# A helical minibinder for a cupin barrel

The target, a Cupin 2 conserved barrel domain protein from Chloroflexota (possibly one domain of it): MALQVEHIEDLPQQSGEPTSFTGTTHIQSVVSSEGPVAMARVTFEKGARTFWHVHSGEQVLYFLEGRGRVQVRGEQPVDASEGDIVRIPAGVEHWHGAHPEEEHRMRHLAITFGRVTWLDPVSDEDYRAG

The starting binder, 68 residues long: NRERERLRERLYAALRQLIKAFKEGKISAKENEEFALQLGEAFARAMADPSKREEFERLVEELEKLLQ

Computed backbone of the complex, before any changes:
């Protein structure tokens, strides 16, 4: 069985780790992080977001649903929604998640190069700022 | 690596074309997601295995024709 067609709705769903995510998140891995590129669909329920983190390579966020926010440490946040792409350079500390004003959920693909280093949680104060 | 950077740029260009087609109403939200997944998965295979690069390029070309 060399090839298999997978529908994203049928992929296993895991909760995001509490050491890496605040709030309720769901992760469906499409390409495992064992290779040079990982890919997953990540769902952020209302108020949910990643901790601050950094990748040794670039990360691309392809927004599918809802309103999202991405912030590089020390910079103003950037808002994104369905039909937007955000590219985060290697070595840049950042977070992303559901926009503070999103009442439902936000969903994006994450295409990630290299390894992740997880840092501090994003406080409610920092999350709602801007 | 120049080959990996070139593949990455090819992927980004294709994803932008997909977004454009979606915003213009040429494809549905479901199609947008499905095509983005196919592009990303094929790209990841090409990054892991150079013999898969031509397959990725063909997928991009087929999607570009479909989106015209």
């Amino acid at each position: 069985m060399a090839l298999q067609v997978e529908h994203i709705e049928d992929l296993p769903q895991q909760s995001g780790e509490p050491t890496s995510f605040t709030g309720t998140t769901h992760i469906q891995s499409v390409v495992s992080s064992e290779g040079p590129v990982a890919m997953a669909r990540v769902t952020f329920e209302k108020g949910a977001r990643t901790f601050w983190h950094v990748h040794s390579g670039e990360q691309v966020l392809y927004f599918l649903e809802g309103r999202g926010r991405v912030q590089v440490r020390g910079e103003q946040p950037v808002d994104a929604s369905e039909g937007d792409i955000v590219r985060i350079p290697a070595g840049v500390e950042h977070w992303h998640g559901a926009h503070p004003e999103e009442e439902h959920r936000m969903r994006h693909l994450a295409i990630t190069f290299g390894r992740v280093t997880w840092l501090d949680p994003v406080s409610d104060e920092d999350y709602r700022a801007g | 690596n120049r080959e990996r950077e070139r593949l990455r740029e090819r992927l980004y260009a294709a994803l932008r074309q997909l977004i454009k087609a979606f915003k213009e109403g040429k494809i549905s939200a479901k199609e947008n997601e499905e095509f983005a997944l196919q592009l990303g998965e094929a790209f990841a295979r090409a990054m892991a295995d150079p013999s898969k690069r031509e397959e990725f390029e063909r997928l991009v070309e087929e999607l570009e024709k479909l989106l015209q």

The site is formed largely by the target's strands. Nonpolar side chains such as Val60, Ile85 and Leu109 accompany the aromatic Tyr62, with the charged Arg41, Glu58, Glu82, Asp84 and Arg87 around them. Binder helix 1 runs from the target's Phe113 to Gly83, and helix 2 from Leu64 to the loop bearing Pro36 and Val37.

All structures and binding effects here are computed, and only experiments could confirm them. Each mutant carries one edit to the binder and is compared with the incumbent, the best design up to that point.

## Along helix 2

The first mutant, p.Ala29Ile, enlarges a side chain that just grazes the target's Glu82. Predicted affinity decreases. Ile29 makes only glancing contact with the target's Leu64 and Glu82. Elsewhere, binder Glu41 gains contact with target Val30, while binder Leu37 loses target Leu109. A larger hydrocarbon probably has little to offer beside a carboxylate.

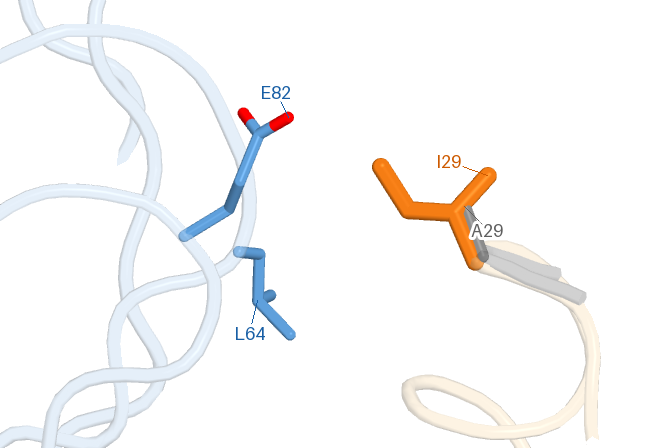
The p.Ala29Ile edit near target Leu64 and Glu82, with the old side chain gray, the new one orange and target residues blue. The close-ups each come from a single predicted structure, whose polar contacts are dashed; the text counts only contacts that most of the models share.

Binder Gly40 lies at the limit of contact with the target's Met39. With p.Gly40Leu, the design is far less likely to bind, by the model. The leucine does reach the target's Met39 and Ile111, but binder Ala44 parts from target Val37. The added bulk may prop the helix away from the surface, so that the new contacts come at the expense of overall fit.

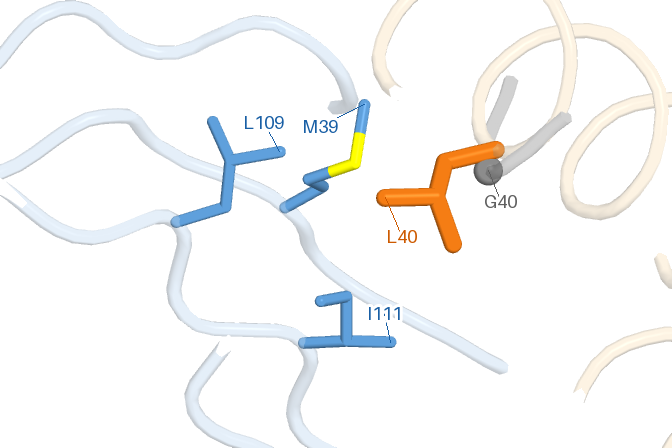
The p.Gly40Leu edit with target Met39, Leu109 and Ile111.

Next, p.Ala36Ser adds a hydroxyl to the methyl group resting against the target's Tyr62. Predicted affinity decreases. Ser36 still meets the ring but finds no hydrogen bond across the interface. Binder Leu37 and Ala44 lose target Leu109 and Val37, respectively, although binder Glu41 gains Val30. Shielding a hydroxyl from water without giving it a partner is a plausible cost.

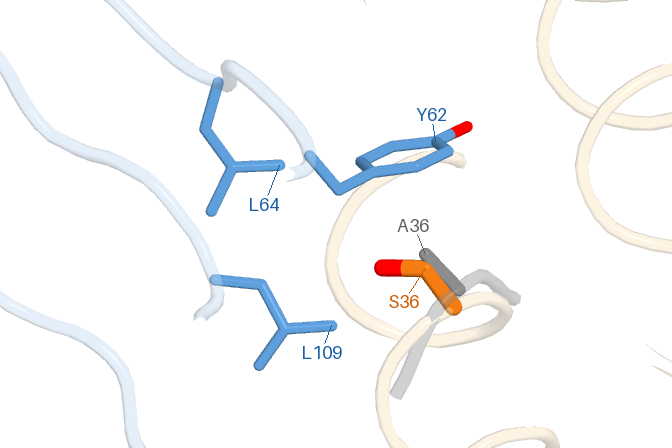
The p.Ala36Ser edit with target Tyr62, Leu64 and Leu109.

## The nonpolar center and its polar rim

In helix 1, p.Leu18Phe replaces a residue that only brushes the target's Tyr62. The mutant is less likely to bind, by the model. Phe18 engages the tyrosine no better, and the only contact gained is between binder Glu41 and target Val31. The contacts do not explain the decline.

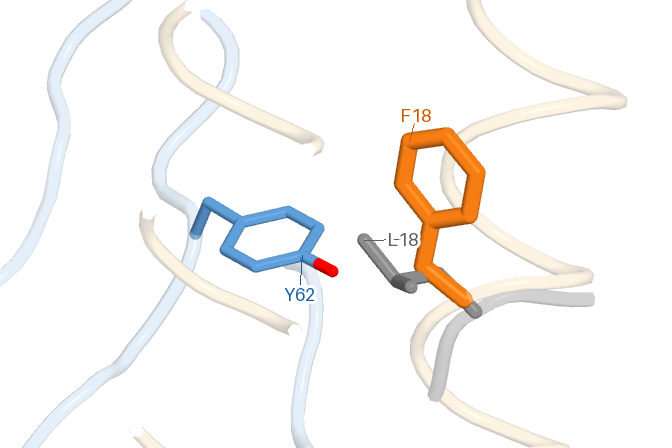
The p.Leu18Phe edit beside target Tyr62.

Binder Leu11 makes similarly light contact, with the target's Ile111. On making p.Leu11Ser, predicted affinity decreases sharply, and the model cannot place the binder reliably. Leucine may be supporting the binder's own helical bundle, a job for which small, polar serine is poorly suited. Sparse contact with the target does not make a residue dispensable.

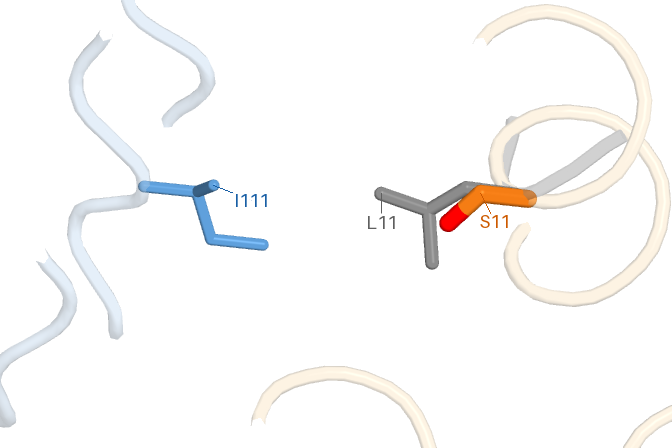
The p.Leu11Ser edit near target Ile111, with the mutant superimposed on the incumbent's pose.

On helix 2, Glu33 forms a salt bridge with the target's Arg41 and lies against its Leu64. The p.Glu33Trp mutant is much less likely to bind, by the model. No dependable binding arrangement emerges, so there are no new contacts to interpret. Tryptophan removes the negative charge and adds a large, rigid ring, and either change could be responsible.

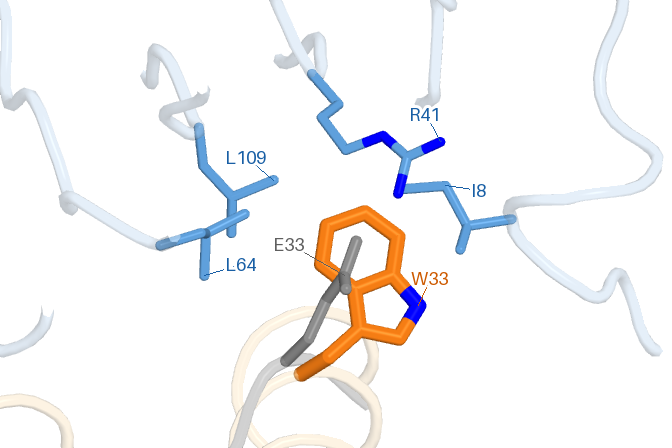
The p.Glu33Trp edit superimposed on the incumbent's pose, with target Ile8, Arg41, Leu64 and Leu109.

Back on helix 1, p.Tyr12Leu alters a residue that hydrogen-bonds to the target's Glu58 and also lies against Val60 and Arg87. Predicted affinity decreases. Leu12 retains Val60 and Arg87 but loses Glu58, and binder Lys23 loses its hydrogen bond to the backbone of target Gly83. The longer, broader tyrosine probably seats the helix better on this mixed polar and nonpolar patch.

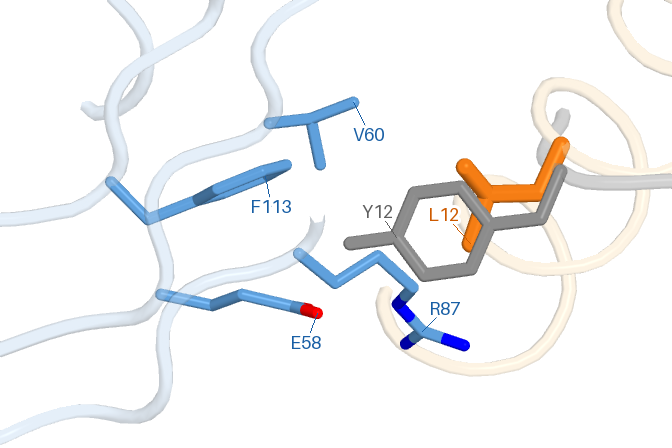
The p.Tyr12Leu edit with target Glu58, Val60, Arg87 and Phe113.

Binder Phe22 rests against the target's Glu82, and p.Phe22His makes its ring polar. Predicted affinity is essentially unchanged, so the incumbent stays. His22 keeps the contact and adds a hydrogen bond to Glu82. The bond may do no more than repay the cost of displacing water from the two polar groups.

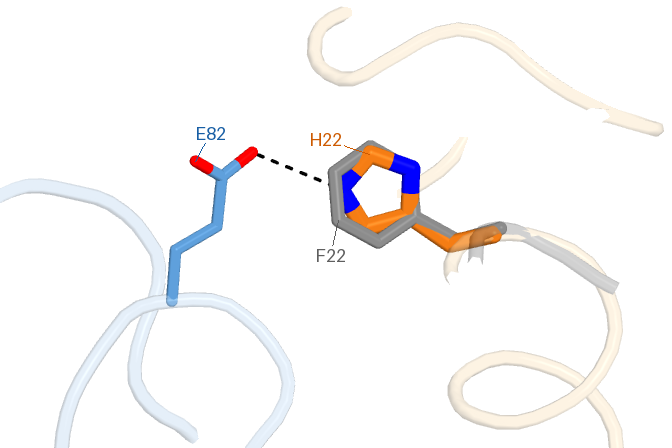
The p.Phe22His edit beside target Glu82.

The p.Ala29Ser edit returns to the alanine that grazes the same target glutamate. This mutant is more likely to bind, by the model, and becomes the incumbent. Ser29 hydrogen-bonds to Glu82, while binder Phe35 and Glu41 gain contact with target Leu3 and Val30, respectively. Taken with the isoleucine result, this suggests that position 29 suits a small hydrogen-bond donor. The Val30 contact also appeared in poorer mutants, so it is unlikely to be the explanation.

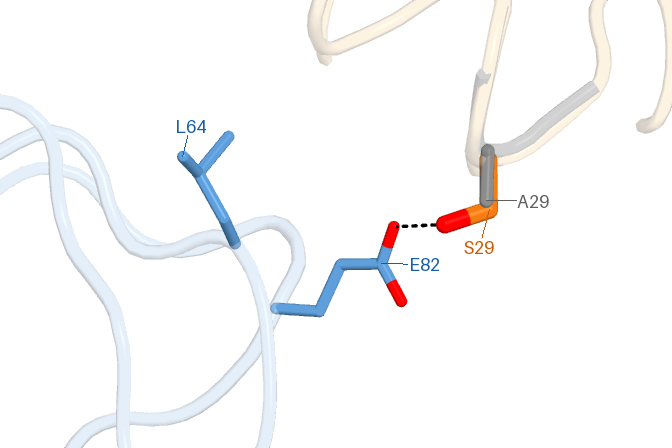
The p.Ala29Ser edit with target Leu64 and Glu82.

With Ser29 carried forward, p.Glu33Asp shortens the binder side chain that pairs with the target's Arg41 and touches Leu64. Predicted affinity decreases steeply, and the binder's placement becomes uncertain. Aspartate keeps the charge but is one methylene shorter and less favorable in a helix. Since tryptophan also fares badly, the position seems to need glutamate's combination of charge and reach.

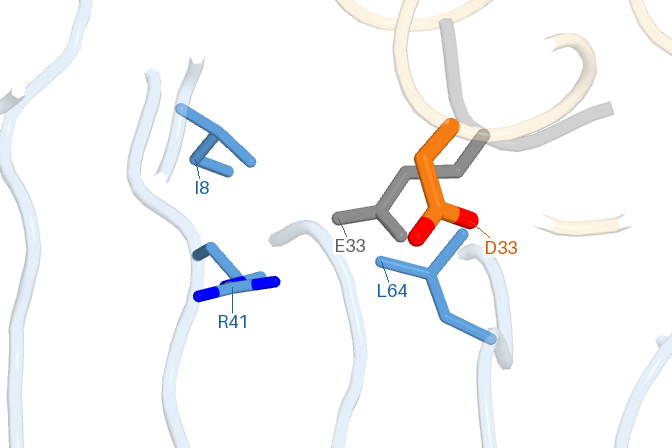
The p.Glu33Asp edit with target Ile8, Arg41 and Leu64.

Binder Leu15 nestles against the target's Tyr62 and Ile85, and p.Leu15Ile exchanges it for its isomer. By the model, the mutant is far less likely to bind, and no trustworthy complex is found. Isoleucine branches next to the backbone, which may spoil both the helix and a close fit. Equal size and similar hydrophobicity appear insufficient here.

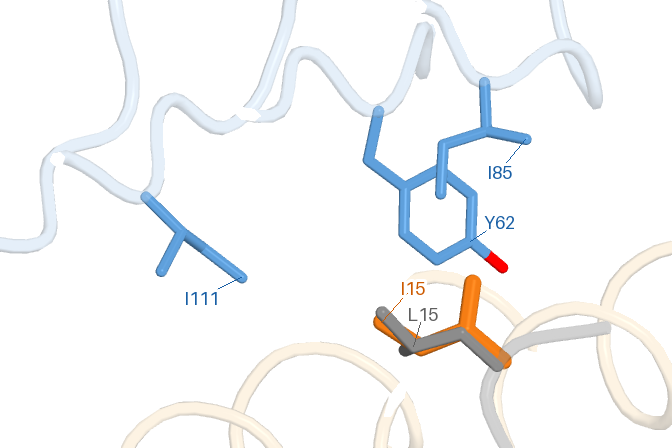
The p.Leu15Ile edit with target Tyr62, Ile85 and Ile111.

## Around the target's Phe113 and Val37

The p.Arg8Asn edit shortens a helix 1 residue that, in the incumbent, lies against the target's Phe113. Predicted affinity decreases. Asn8 keeps that contact, but binder Phe35 and Glu62 lose target Leu3 and Ala2, respectively. Arginine's long, positive side chain may better suit the nearby target Glu58, its salt-bridge partner in the starting design. That pairing is not evident in the incumbent, however, so the explanation is tentative.

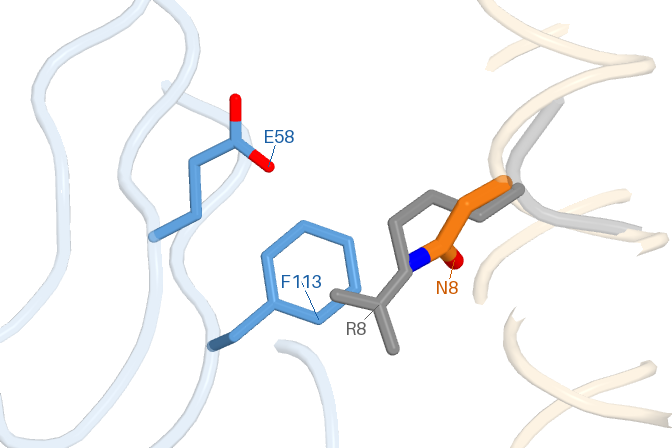
The p.Arg8Asn edit with target Glu58 and Phe113.

One turn along, p.Tyr12Asp places an acid where tyrosine touches the target's Glu58, Val60 and Arg87. The mutant is less likely to bind, by the model. Asp12 forms a salt bridge with Arg87 but gives up the ring's packing. Binder Phe35 loses target Leu3, and as with Leu12, the bond from binder Lys23 to target Gly83 disappears. Both replacements suggest that the large ring helps position helix 1, a role the new ion pair does not fill.

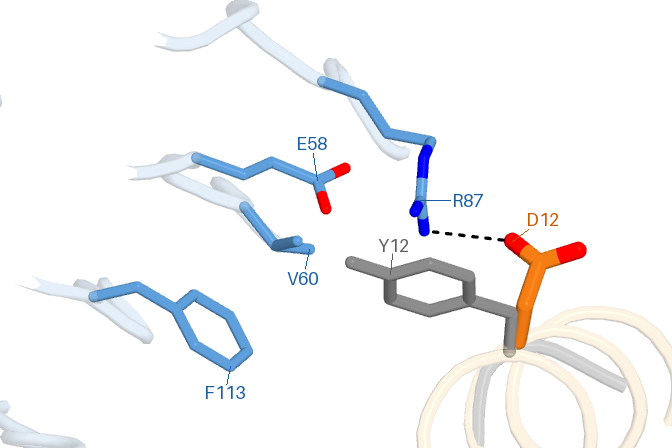
The p.Tyr12Asp edit with target Glu58, Val60, Arg87 and Phe113.

Late in helix 2, Ala44 sits against the target's Val31 and Val37. Under p.Ala44Tyr, predicted affinity decreases greatly. Tyr44 touches both valines, but binder Glu34, Phe35 and Gln38 lose interactions with target Val5, Leu3 and the Gln4 backbone, respectively. As at position 40, a large side chain at a point of close approach probably displaces the helix.

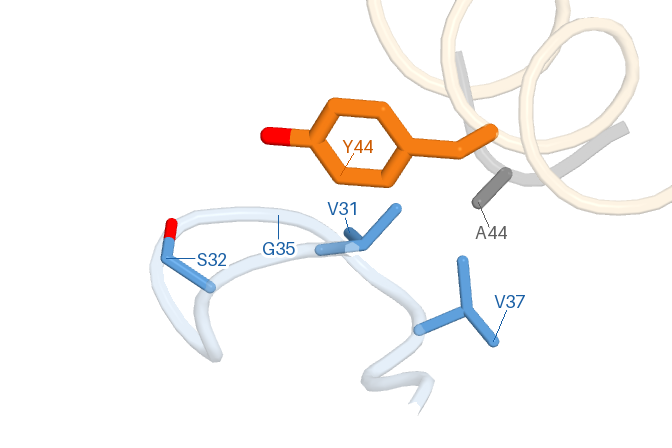
The p.Ala44Tyr edit with target Val31, Ser32, Gly35 and Val37.

The neighboring binder residue, Phe43, contacts the target's Val37 and Phe113. The p.Phe43Val mutant is far more likely to bind, by the model, and becomes the incumbent. Val43 itself has no persistent target contact. Instead, binder Leu11 settles against target Ile111, and binder Met47 reaches target Pro36. Binder Tyr12 trades target Glu58 and Val60 for Ile85, giving up its hydrogen bond, which therefore seems dispensable in this arrangement. Removing the Phe43 ring may let both helices settle into a better fit.

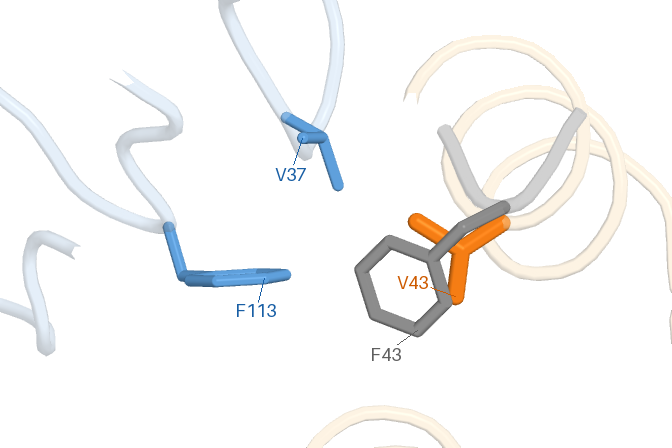
The p.Phe43Val edit with target Val37 and Phe113.

## Helix 3 and the target's amino terminus

In the incumbent, now carrying Ser29 and Val43, binder Glu62 touches the target's Met1 and hydrogen-bonds to the backbone of Met1 and Ala2. Reversing its charge with p.Glu62Lys leaves predicted affinity about the same. Lys62 has no lasting target contact, and binder Glu34, Phe35 and Gln38 lose packing with the target's Val5 or Leu3. Binder Arg8 also comes close to the like-charged target Arg87. The terminal contacts seem to contribute little, perhaps because a chain end is mobile.

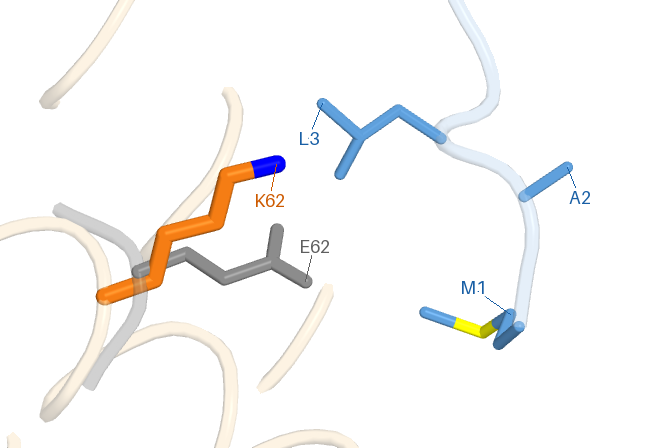
The p.Glu62Lys edit with target Met1, Ala2 and Leu3.

The p.Glu62Ile edit replaces that same backbone-bonding glutamate with a hydrocarbon. By the model, the mutant is about as likely to bind as the incumbent. Ile62 is also disengaged, and binder Phe35 and Gln38 lose target Leu3. Acidic, basic and nonpolar residues thus fare alike, suggesting a permissive position.

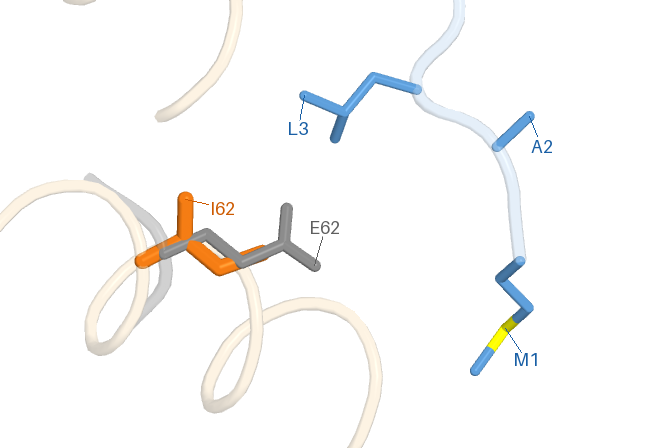
The p.Glu62Ile edit with target Met1, Ala2 and Leu3.

Nearby, binder Leu59 leans against the target's Leu3. Predicted affinity holds roughly steady with p.Leu59Met. Met59 does not maintain the contact, and binder Glu62 loses its bond to the backbone of target Ala2. This again suggests a peripheral role for helix 3 at the interface, and none of these three edits is retained.

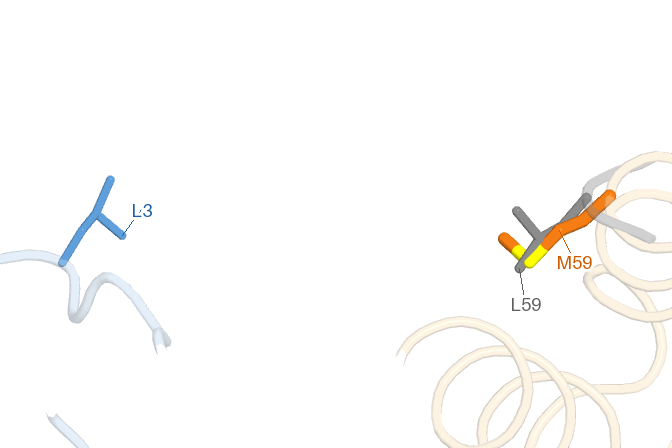
The p.Leu59Met edit beside target Leu3.

## The target's Gly83 and Asp84

Binder Lys23, late in helix 1, lies against the target's Gly83, hydrogen-bonds to its backbone and forms a salt bridge with Asp84. With p.Lys23Ser, predicted affinity decreases sharply. Ser23 makes no sustained target contact, and binder Phe35 loses target Leu3. Serine has neither lysine's length nor its charge, so the edit probably removes an anchor for this end of the helix.

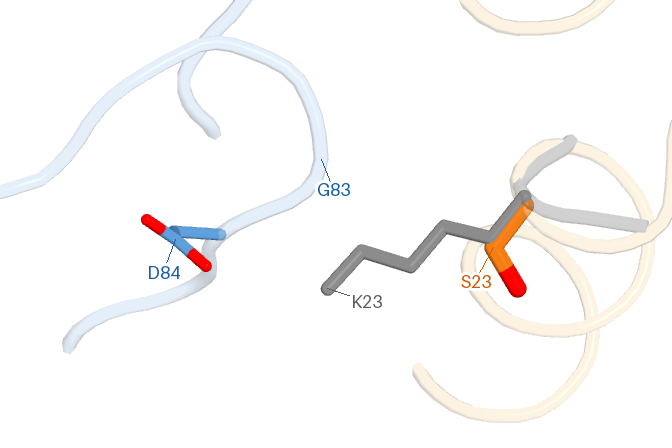
The p.Lys23Ser edit with target Gly83 and Asp84.

## The resulting complex

The best design overall is p.Ala29Ser/p.Phe43Val: NRERERLRERLYAALRQLIKAFKEGKISSKENEEFALQLGEAVARAMADPSKREEFERLVEELEKLLQ

It is far more likely to bind than the starting design, by the model, and its interface is predicted with confidence.

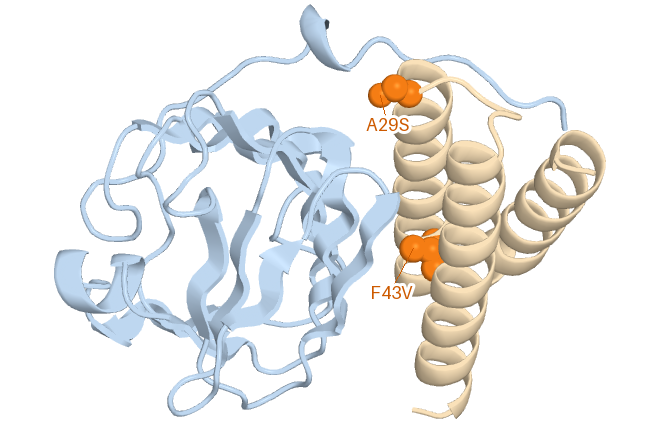
The whole final complex, with the target pale blue, the binder pale orange and the side chains that differ from the start as orange spheres.

## What the target wants from a binder

The predictions favor a closely fitted nonpolar center. Binder Leu15, supported by Ile19 and Ala36, covers the target's Tyr62 and Ile85, and its exact shape appears to matter. Leu11 beside target Ile111 is best kept hydrophobic, and the Tyr12 ring is preferred to a shorter side chain. Along helix 2, the model favors little bulk: glycine at 40, alanine at 44, and valine over phenylalanine at 43.

At the rim, the predictions favor polar groups with the right reach. Binder Lys23 serves the target's Gly83 and Asp84, binder Glu33 pairs with target Arg41, and binder Ser29 donates a hydrogen bond to target Glu82. Arginine is preferred to asparagine at binder position 8, near target Glu58 and Phe113. Binder positions 22, 59 and 62 tolerate the replacements tried.

The changes to avoid, on these predictions, are shortening the charged anchors, putting an unpaired hydroxyl against target Tyr62, enlarging binder Leu18, and adding bulk where helix 2 approaches the barrel. A new contact seems worthwhile only when the rest of the binder still fits.